The target is an ArnR1-like winged helix-turn-helix domain-containing protein from Erwiniaceae.

Target sequence: MKLAQKHYRLLSIIKERGSVPSSVKPVVRKELSDMGLVEFHLGEEWMREKERYKLTPWGRKILDEYDLCLAENAFKSTCQGKSKSSKS

Starting nanobody, numbered sequentially along its chain: EVQLVESGGGLVQPGGSLRLSCAASGRTFGIDFMGWFRQAPGKGRELVASIDAGSGSTYYPDSVEGRFTISRDNAKRMVYLQMNSLRAEDTAVYYCAAQEIRLGQIEGLYWGQGTQVTVSS

A model of the two together, with the target as the first chain:
Amino acid sequence: MKLAQKHYRLLSIIKERGSVPSSVKPVVRKELSDMGLVEFHLGEEWMREKERYKLTPWGRKILDEYDLCLAENAFKSTCQGKSKSSKS
Amino acid sequence: EVQLVESGGGLVQPGGSLRLSCAASGRTFGIDFMGWFRQAPGKGRELVASIDAGSGSTYYPDSVEGRFTISRDNAKRMVYLQMNSLRAEDTAVYYCAAQEIRLGQIEGLYWGQGTQVTVSS
Repeated sequence: MKLAQKHYRLLSIIKERGSVPSSVKPVVRKELSDMGLVEFHLGEEWMREKERYKLTPWGRKILDEYDLCLAENAFKSTCQGKSKSSKS
Repeated sequence: EVQLVESGGGLVQPGGSLRLSCAASGRTFGIDFMGWFRQAPGKGRELVASIDAGSGSTYYPDSVEGRFTISRDNAKRMVYLQMNSLRAEDTAVYYCAAQEIRLGQIEGLYWGQGTQVTVSS
């Protein structure tokens, strides 16, 4: 399966916030989990019950490479989930 | 192509130990991570141990930290999972997995057939 912009966006949100927005379809979260890119935990006892997420090393490497690819190749179409460059 | 074959699963009592083995064959260069996943009935698949193929760095989620240890033998193309202090909630099918990453994409994701681990008195 190929990762799309929605997957990279969700990886970024999880890295920054540890949560999945309600607007994200459950299938996207499941796809990331099934590929081993994110992990789920129940919240701590002192927290209101909440689903918490963080990136695995596999997900972190994916996101870091994508971000680096965008930084180095902003005008190329080689990065998955990239926005189309206005120059092409 | 990478082929992965697990062994070592079985029935064990709570507090017991098992060692899982994963034999890798085929094209194994270019792999970025190897790891163990588990999936209990009605649950999603979760990573329980990972090793970076280059650096040898390991990772464990909190649920198994201190109880599970991943290791490898590169000469034999083997990856192992030592599971100690097993609990009923560790009951699952355990999968060996390997992942290739290129430019932020999954170039390859390879799974073994799975081996059943059952922790029950």

Every structure and every effect on binding described here comes from computation, not from experiment.

## Mutant 1

The binder takes Y to V at position 59 in CDR2, plus I to H at 101 and G to W at 104 in CDR3. The predicted interface is far less stable. Originally, Y59 hydrogen-bonds to target E39 and rests on P57, I101 lies against target K61 and I62, and the G104 backbone hydrogen-bonds to target Y8 and E65. The mutant cannot be placed reliably, and no single mutation can be blamed.

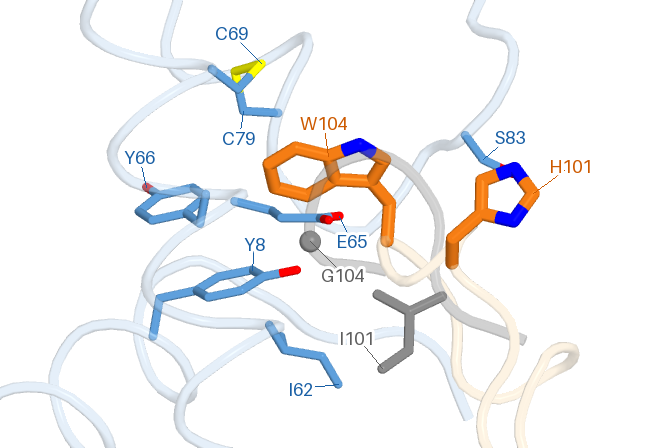
G to W at 104 and I to H at 101 near target Y8, I62 and E65, with old side chains gray, new ones orange and target residues blue. Each close-up shows one of several predicted models, with close polar atoms joined by dashes; some don't hold up in repeat predictions, and the text doesn't count them.

## Mutant 2

The mutation is G to W at position 35 in CDR1, and the modelled hold is far looser. Binder G35 only grazes target W58, and the mutant has no dependable placement. Glycine has no side chain, so it may leave room for W58 that a bulky ring would take away.

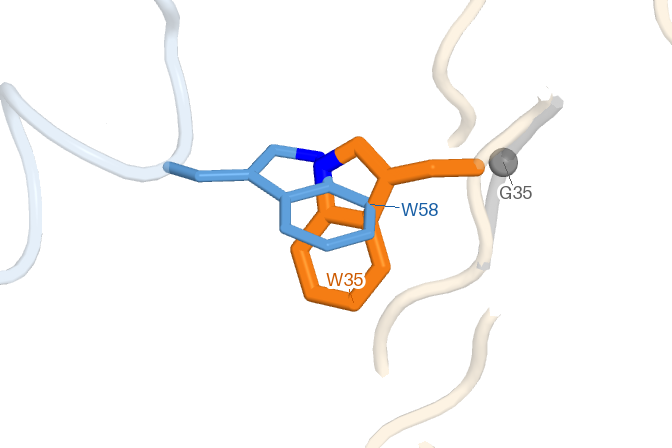
G to W at binder position 35, laid onto the earlier design's pose beside target W58.

## Mutant 3

Together, S to K at position 55 in CDR2 and L to F at 109 in CDR3 are predicted to make the binder stick more tightly. Neither residue at 55 keeps a consistent target contact. L109 touches target M35, whereas F109 also reaches W58, and binder D62 newly meets target H41. The aromatic ring plausibly covers more hydrophobic surface on the target's helices, although its effect is not isolated. Both mutations carry forward.

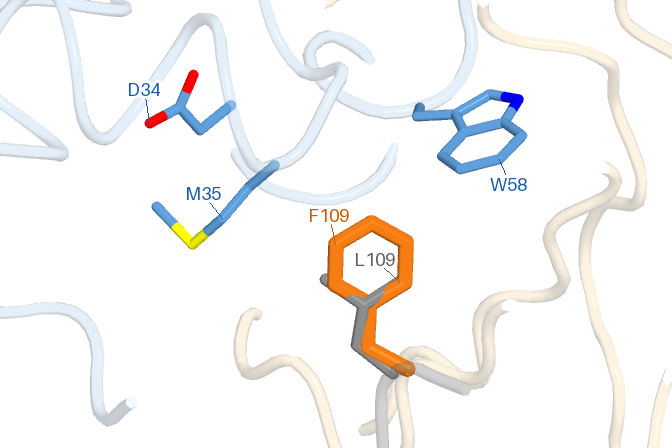
L to F at 109, with target D34, M35 and W58.

## Mutant 4

The mutant with R to I at position 102 and G to A at 104, both in CDR3, is expected to lose much of its affinity. Beforehand, R102 only brushes target E65, while the G104 backbone bonds to target Y8 and E65. Losing a positive charge near that glutamate might matter, but without a trustworthy model of the complex the cause stays open.

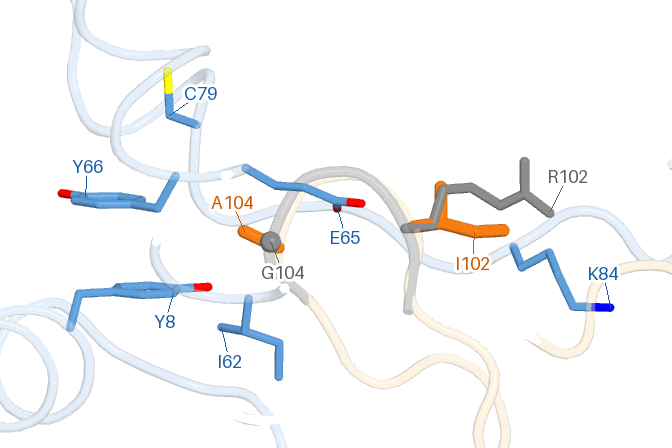
G to A at 104 and R to I at 102, with target Y8, I62, E65 and Y66.

## Mutant 5

After Y to W at position 59 in CDR2, the computed interface is more stable. The tyrosine hydrogen-bonds to E39, on a target strand, and touches target P57. Tryptophan gives up that bond but lies across target E39, T56 and P57, which suggests that broad packing is worth more here than the hydroxyl. W59 joins the best design so far.

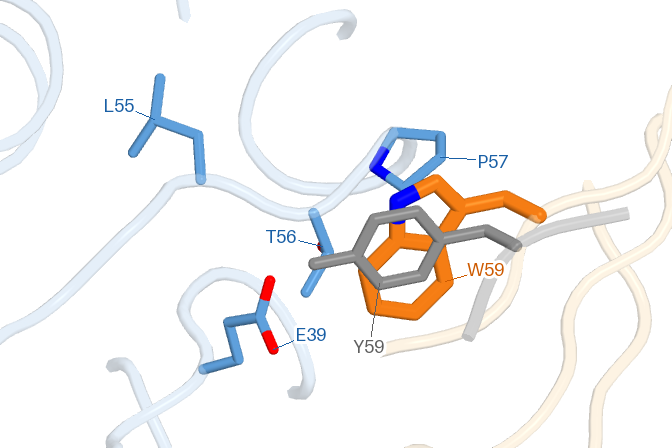
Y to W at 59, with target E39, T56 and P57.

## Mutant 6

With F to Y at position 33 in CDR1 and F to W at 109 in CDR3, the predicted grip is much looser. In the best design so far, F33 sits against target P57, W58 and K61, and F109 is now modelled against target M35 alone. Both side chains grow and gain a polar group, which may fit these surfaces poorly, but no reliable structure emerges to check this.

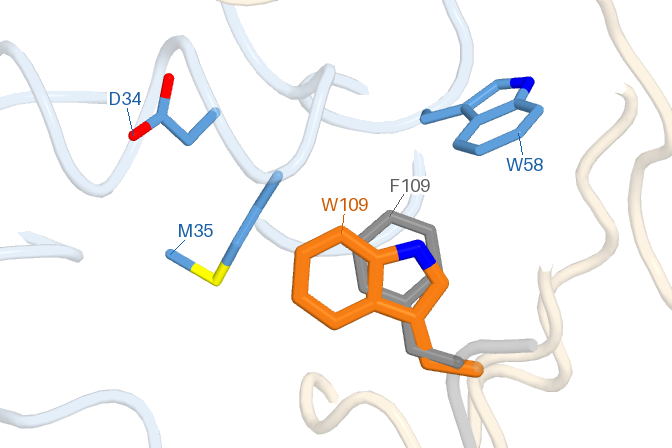
F to W at 109, with target D34, M35 and W58.

## Mutant 7

Combining W to Y at position 59 with Q to P at 99 in CDR3 is predicted to make the binder stick far less tightly. The first mutation undoes the tryptophan's packing on target E39, T56 and P57. Q99 currently touches target W58 and hydrogen-bonds to the backbone of target M35. Proline cannot donate that bond and may bend the base of the loop, though the mutant's placement is too uncertain to tell.

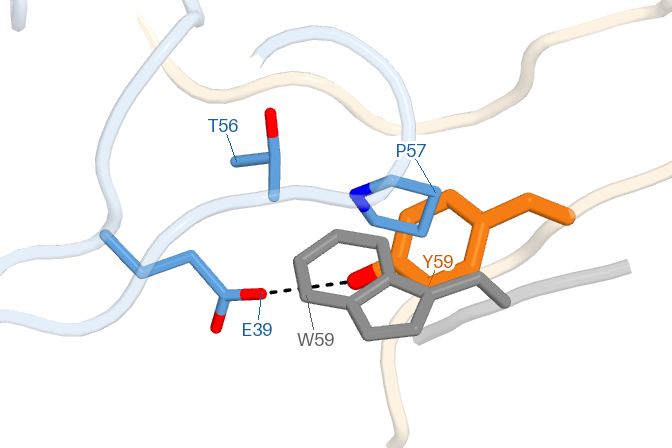
W to Y at 59, with target E39, T56 and P57.

## Mutant 8

A binder carrying W to Y at position 59, E to Y at 107 and F to L at 109 is expected to lose a great deal of affinity. Y59 regains its bond to target E39 but leaves T56, and L109 still touches target M35. In CDR3, E107 skims target S83, whereas Y107 finds no lasting partner. Binder Q99 also loses its bond to target M35. Reversing two earlier mutations probably contributes, but position 107's share is unknown.

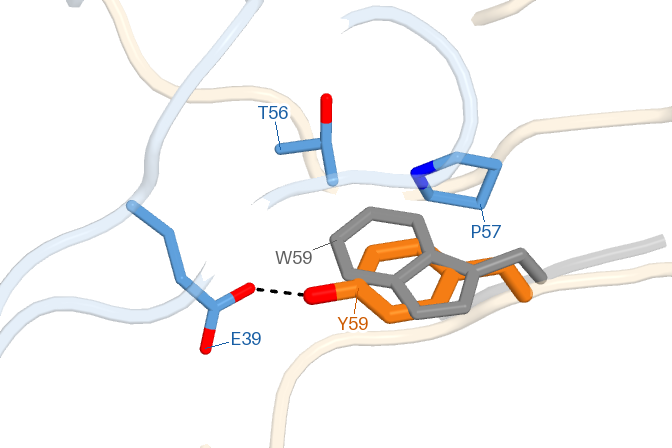
W to Y at 59, beside target E39, T56 and P57.

## Mutant 9

After G to A at position 104 alone, the modelled interface is about as stable as before. The backbone bonds to target Y8 and E65 persist, and alanine adds packing against target Y8, E65 and Y66 without evident benefit. Glycine stays. This tolerance suggests that the loss in mutant 4 comes from R to I at 102, or from the pairing.

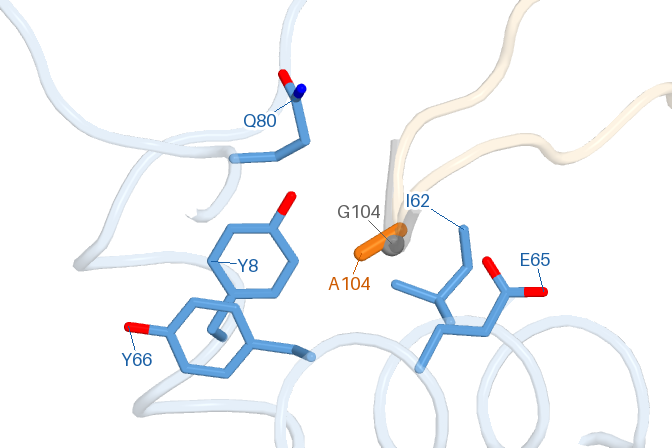
G to A at 104, with target Y8, E65 and Y66.

## Mutant 10

Here the mutation is G to N at position 35 in CDR1, and the computed hold is far looser. Glycine's faint contact with target W58 gives way to a complex with no convincing arrangement. Since a modest polar side chain fares as badly as tryptophan, lack of space is the likeliest explanation.

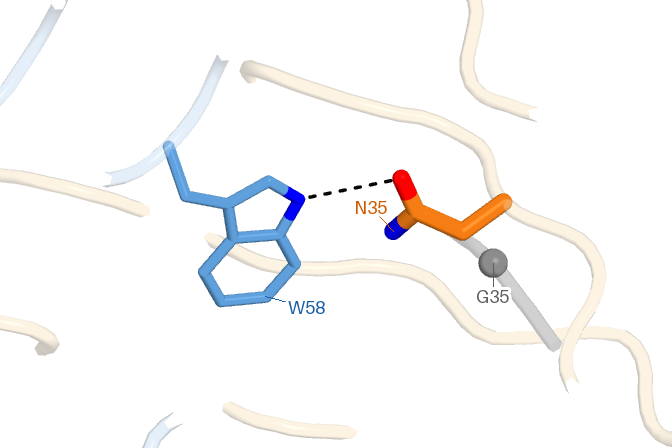
G to N at binder position 35, beside target W58.

## Mutant 11

Three CDR3 mutations, L to F at position 103, G to K at 104 and I to F at 106, are predicted to make the binder stick much more weakly. Before them, the backbone at 103 and 104 bonds to target E65, G104 also bonds to target Y8, and I106 nestles against target M35 and L37. Three larger side chains could crowd this stretch, but the mutant's contacts cannot be established.

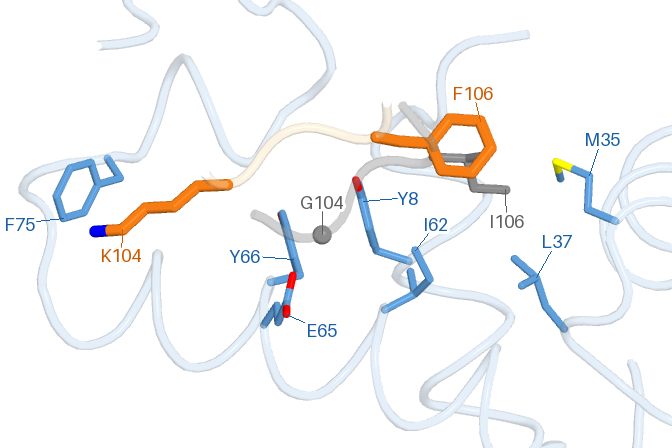
I to F at 106 and G to K at 104, laid onto the earlier design's pose near target Y8, M35, L37 and E65.

## Mutant 12

The mutant with F to I at position 33, Q to Y at 99 and F to V at 109 shows a large drop in predicted affinity. I33 keeps target W58 but loses phenylalanine's contacts with P57 and K61. Y99 retains the bond to target M35 while shifting its packing from W58 to M35, and V109 stays on target M35. Thinner coverage around target W58 may be responsible, despite a new bond from binder Q105 to the backbone of target Q80.

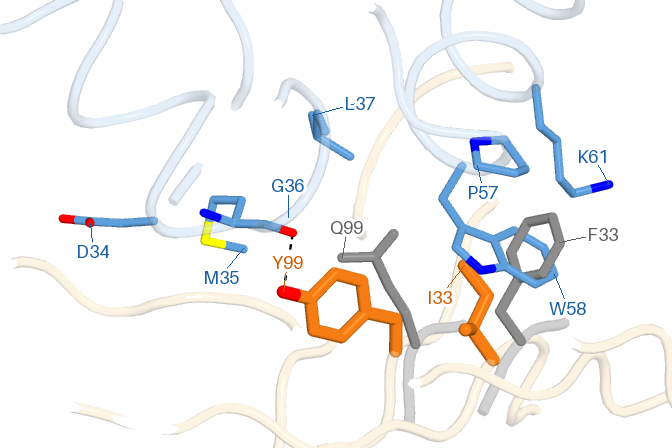
Q to Y at 99 and F to I at 33, with target M35, P57, W58 and K61.

## Mutant 13

After Q to I at position 99, L to G at 103 and F to M at 109, all in CDR3, the predicted interface is more stable. I99 gives up the bond to target M35 but stays against W58, and M109 touches target W58 where F109 touched M35. G103 preserves the backbone bond to target E65, and binder I106 gains target I62. A more hydrophobic surround may suit the W58 ring, though no mutation earns the credit alone. All three carry forward.

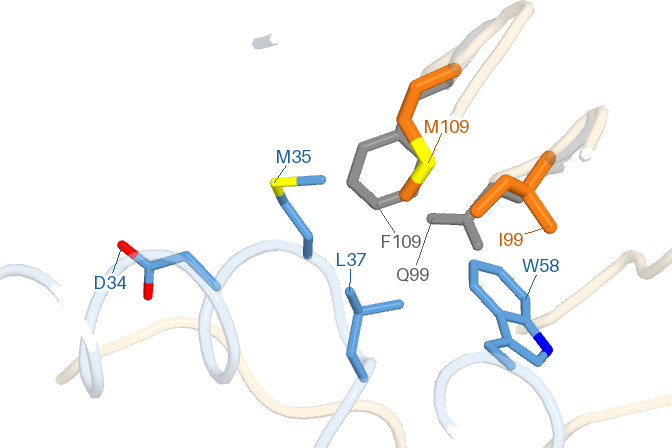
F to M at 109 and Q to I at 99, with target M35, L37 and W58.

## Mutant 14

The mutations are W to Y at position 59 and Q to A at 105 in CDR3, and the modelled hold is looser. Y59 keeps target T56 and P57, trading packing on E39 for a hydrogen bond. Q105 bonds to the backbone of target L3 and touches L3 and Q80, both in loops, whereas the short alanine reaches only Q80. Binder I106 also slips off target M35. Both mutations plausibly cost something.

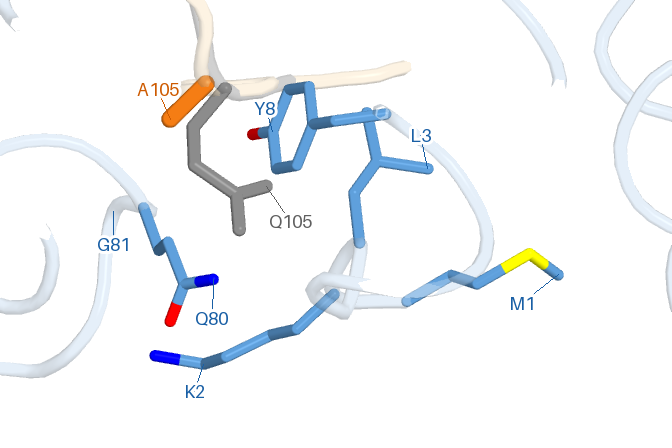
Q to A at 105, with target K2, L3, Y8 and Q80.

## Mutant 15

With I to L at position 101 and G to P at 104, the binder is predicted to stick about as before. L101 covers target K61 and I62 just as isoleucine does. Proline, lacking a backbone NH, keeps the bond to target Y8 but not E65, and presses against Y8, E65 and Y66. Binder D32 loses its packing and salt bridge with target K61, and binder R45 its backbone bond to target D34. The new packing may offset these losses. Neither mutation is kept.

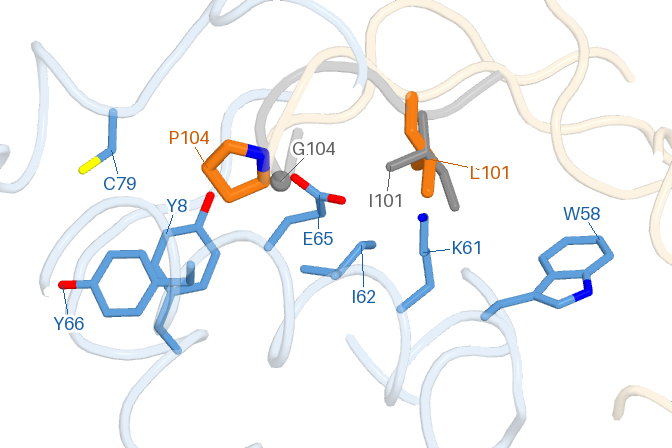
G to P at 104 and I to L at 101, with target Y8, K61, I62, E65 and Y66.

## Mutant 16

The mutant with F to L at position 33 and I to T at 99 is expected to lose affinity heavily. L33 holds target W58 and K61 but misses P57, while T99 still meets target W58 with a smaller, more polar side chain. The backbone bonds from binder R45 to target D34 and from binder G104 to target E65 disappear. Poorer packing at the centre may unsettle these neighbouring contacts.

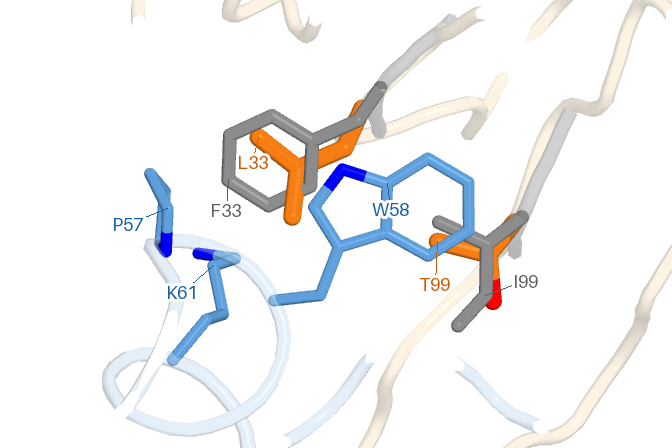
F to L at 33 and I to T at 99, with target P57, W58 and K61.

## The final design and what the target wants

The best design overall is mutant 13, with far better predicted binding than the start. It carries S to K at 55, Y to W at 59, Q to I at 99, L to G at 103 and L to M at 109.

Final sequence: EVQLVESGGGLVQPGGSLRLSCAASGRTFGIDFMGWFRQAPGKGRELVASIDAGKGSTWYPDSVEGRFTISRDNAKRMVYLQMNSLRAEDTAVYYCAAIEIRGGQIEGMYWGQGTQVTVSS

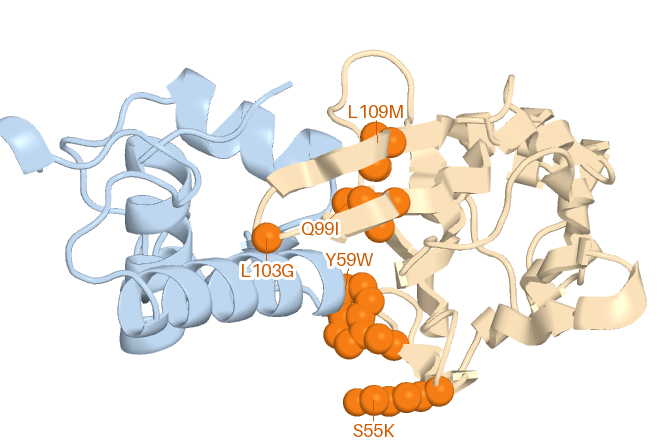
The whole final complex, with the target pale blue, the binder pale orange and side chains that differ from the start as orange spheres.

The predictions favor a largely hydrophobic enclosure for target W58, built from binder F33, F37, L47, I99 and M109, with a hydrogen bond from S50. They favor tryptophan over tyrosine at binder position 59, the only gain traced to a single mutation. Aliphatic side chains at 101 and 106 suit target K61, I62 and M35, while binder D32 offers a negative charge to K61.

In CDR3, positions 103 and 104 bond to the target through their backbones, so glycine suffices, although 104 also tolerates alanine or, alongside L101, proline. Glutamine at 105 has the reach and polar tip to bond with target L3.

The predictions argue most directly against replacing binder G35. With less certainty, because these mutations come in combinations, they also discourage replacing F33 or R102, shortening Q105, putting proline, tyrosine or threonine at 99, and placing a large side chain at 104.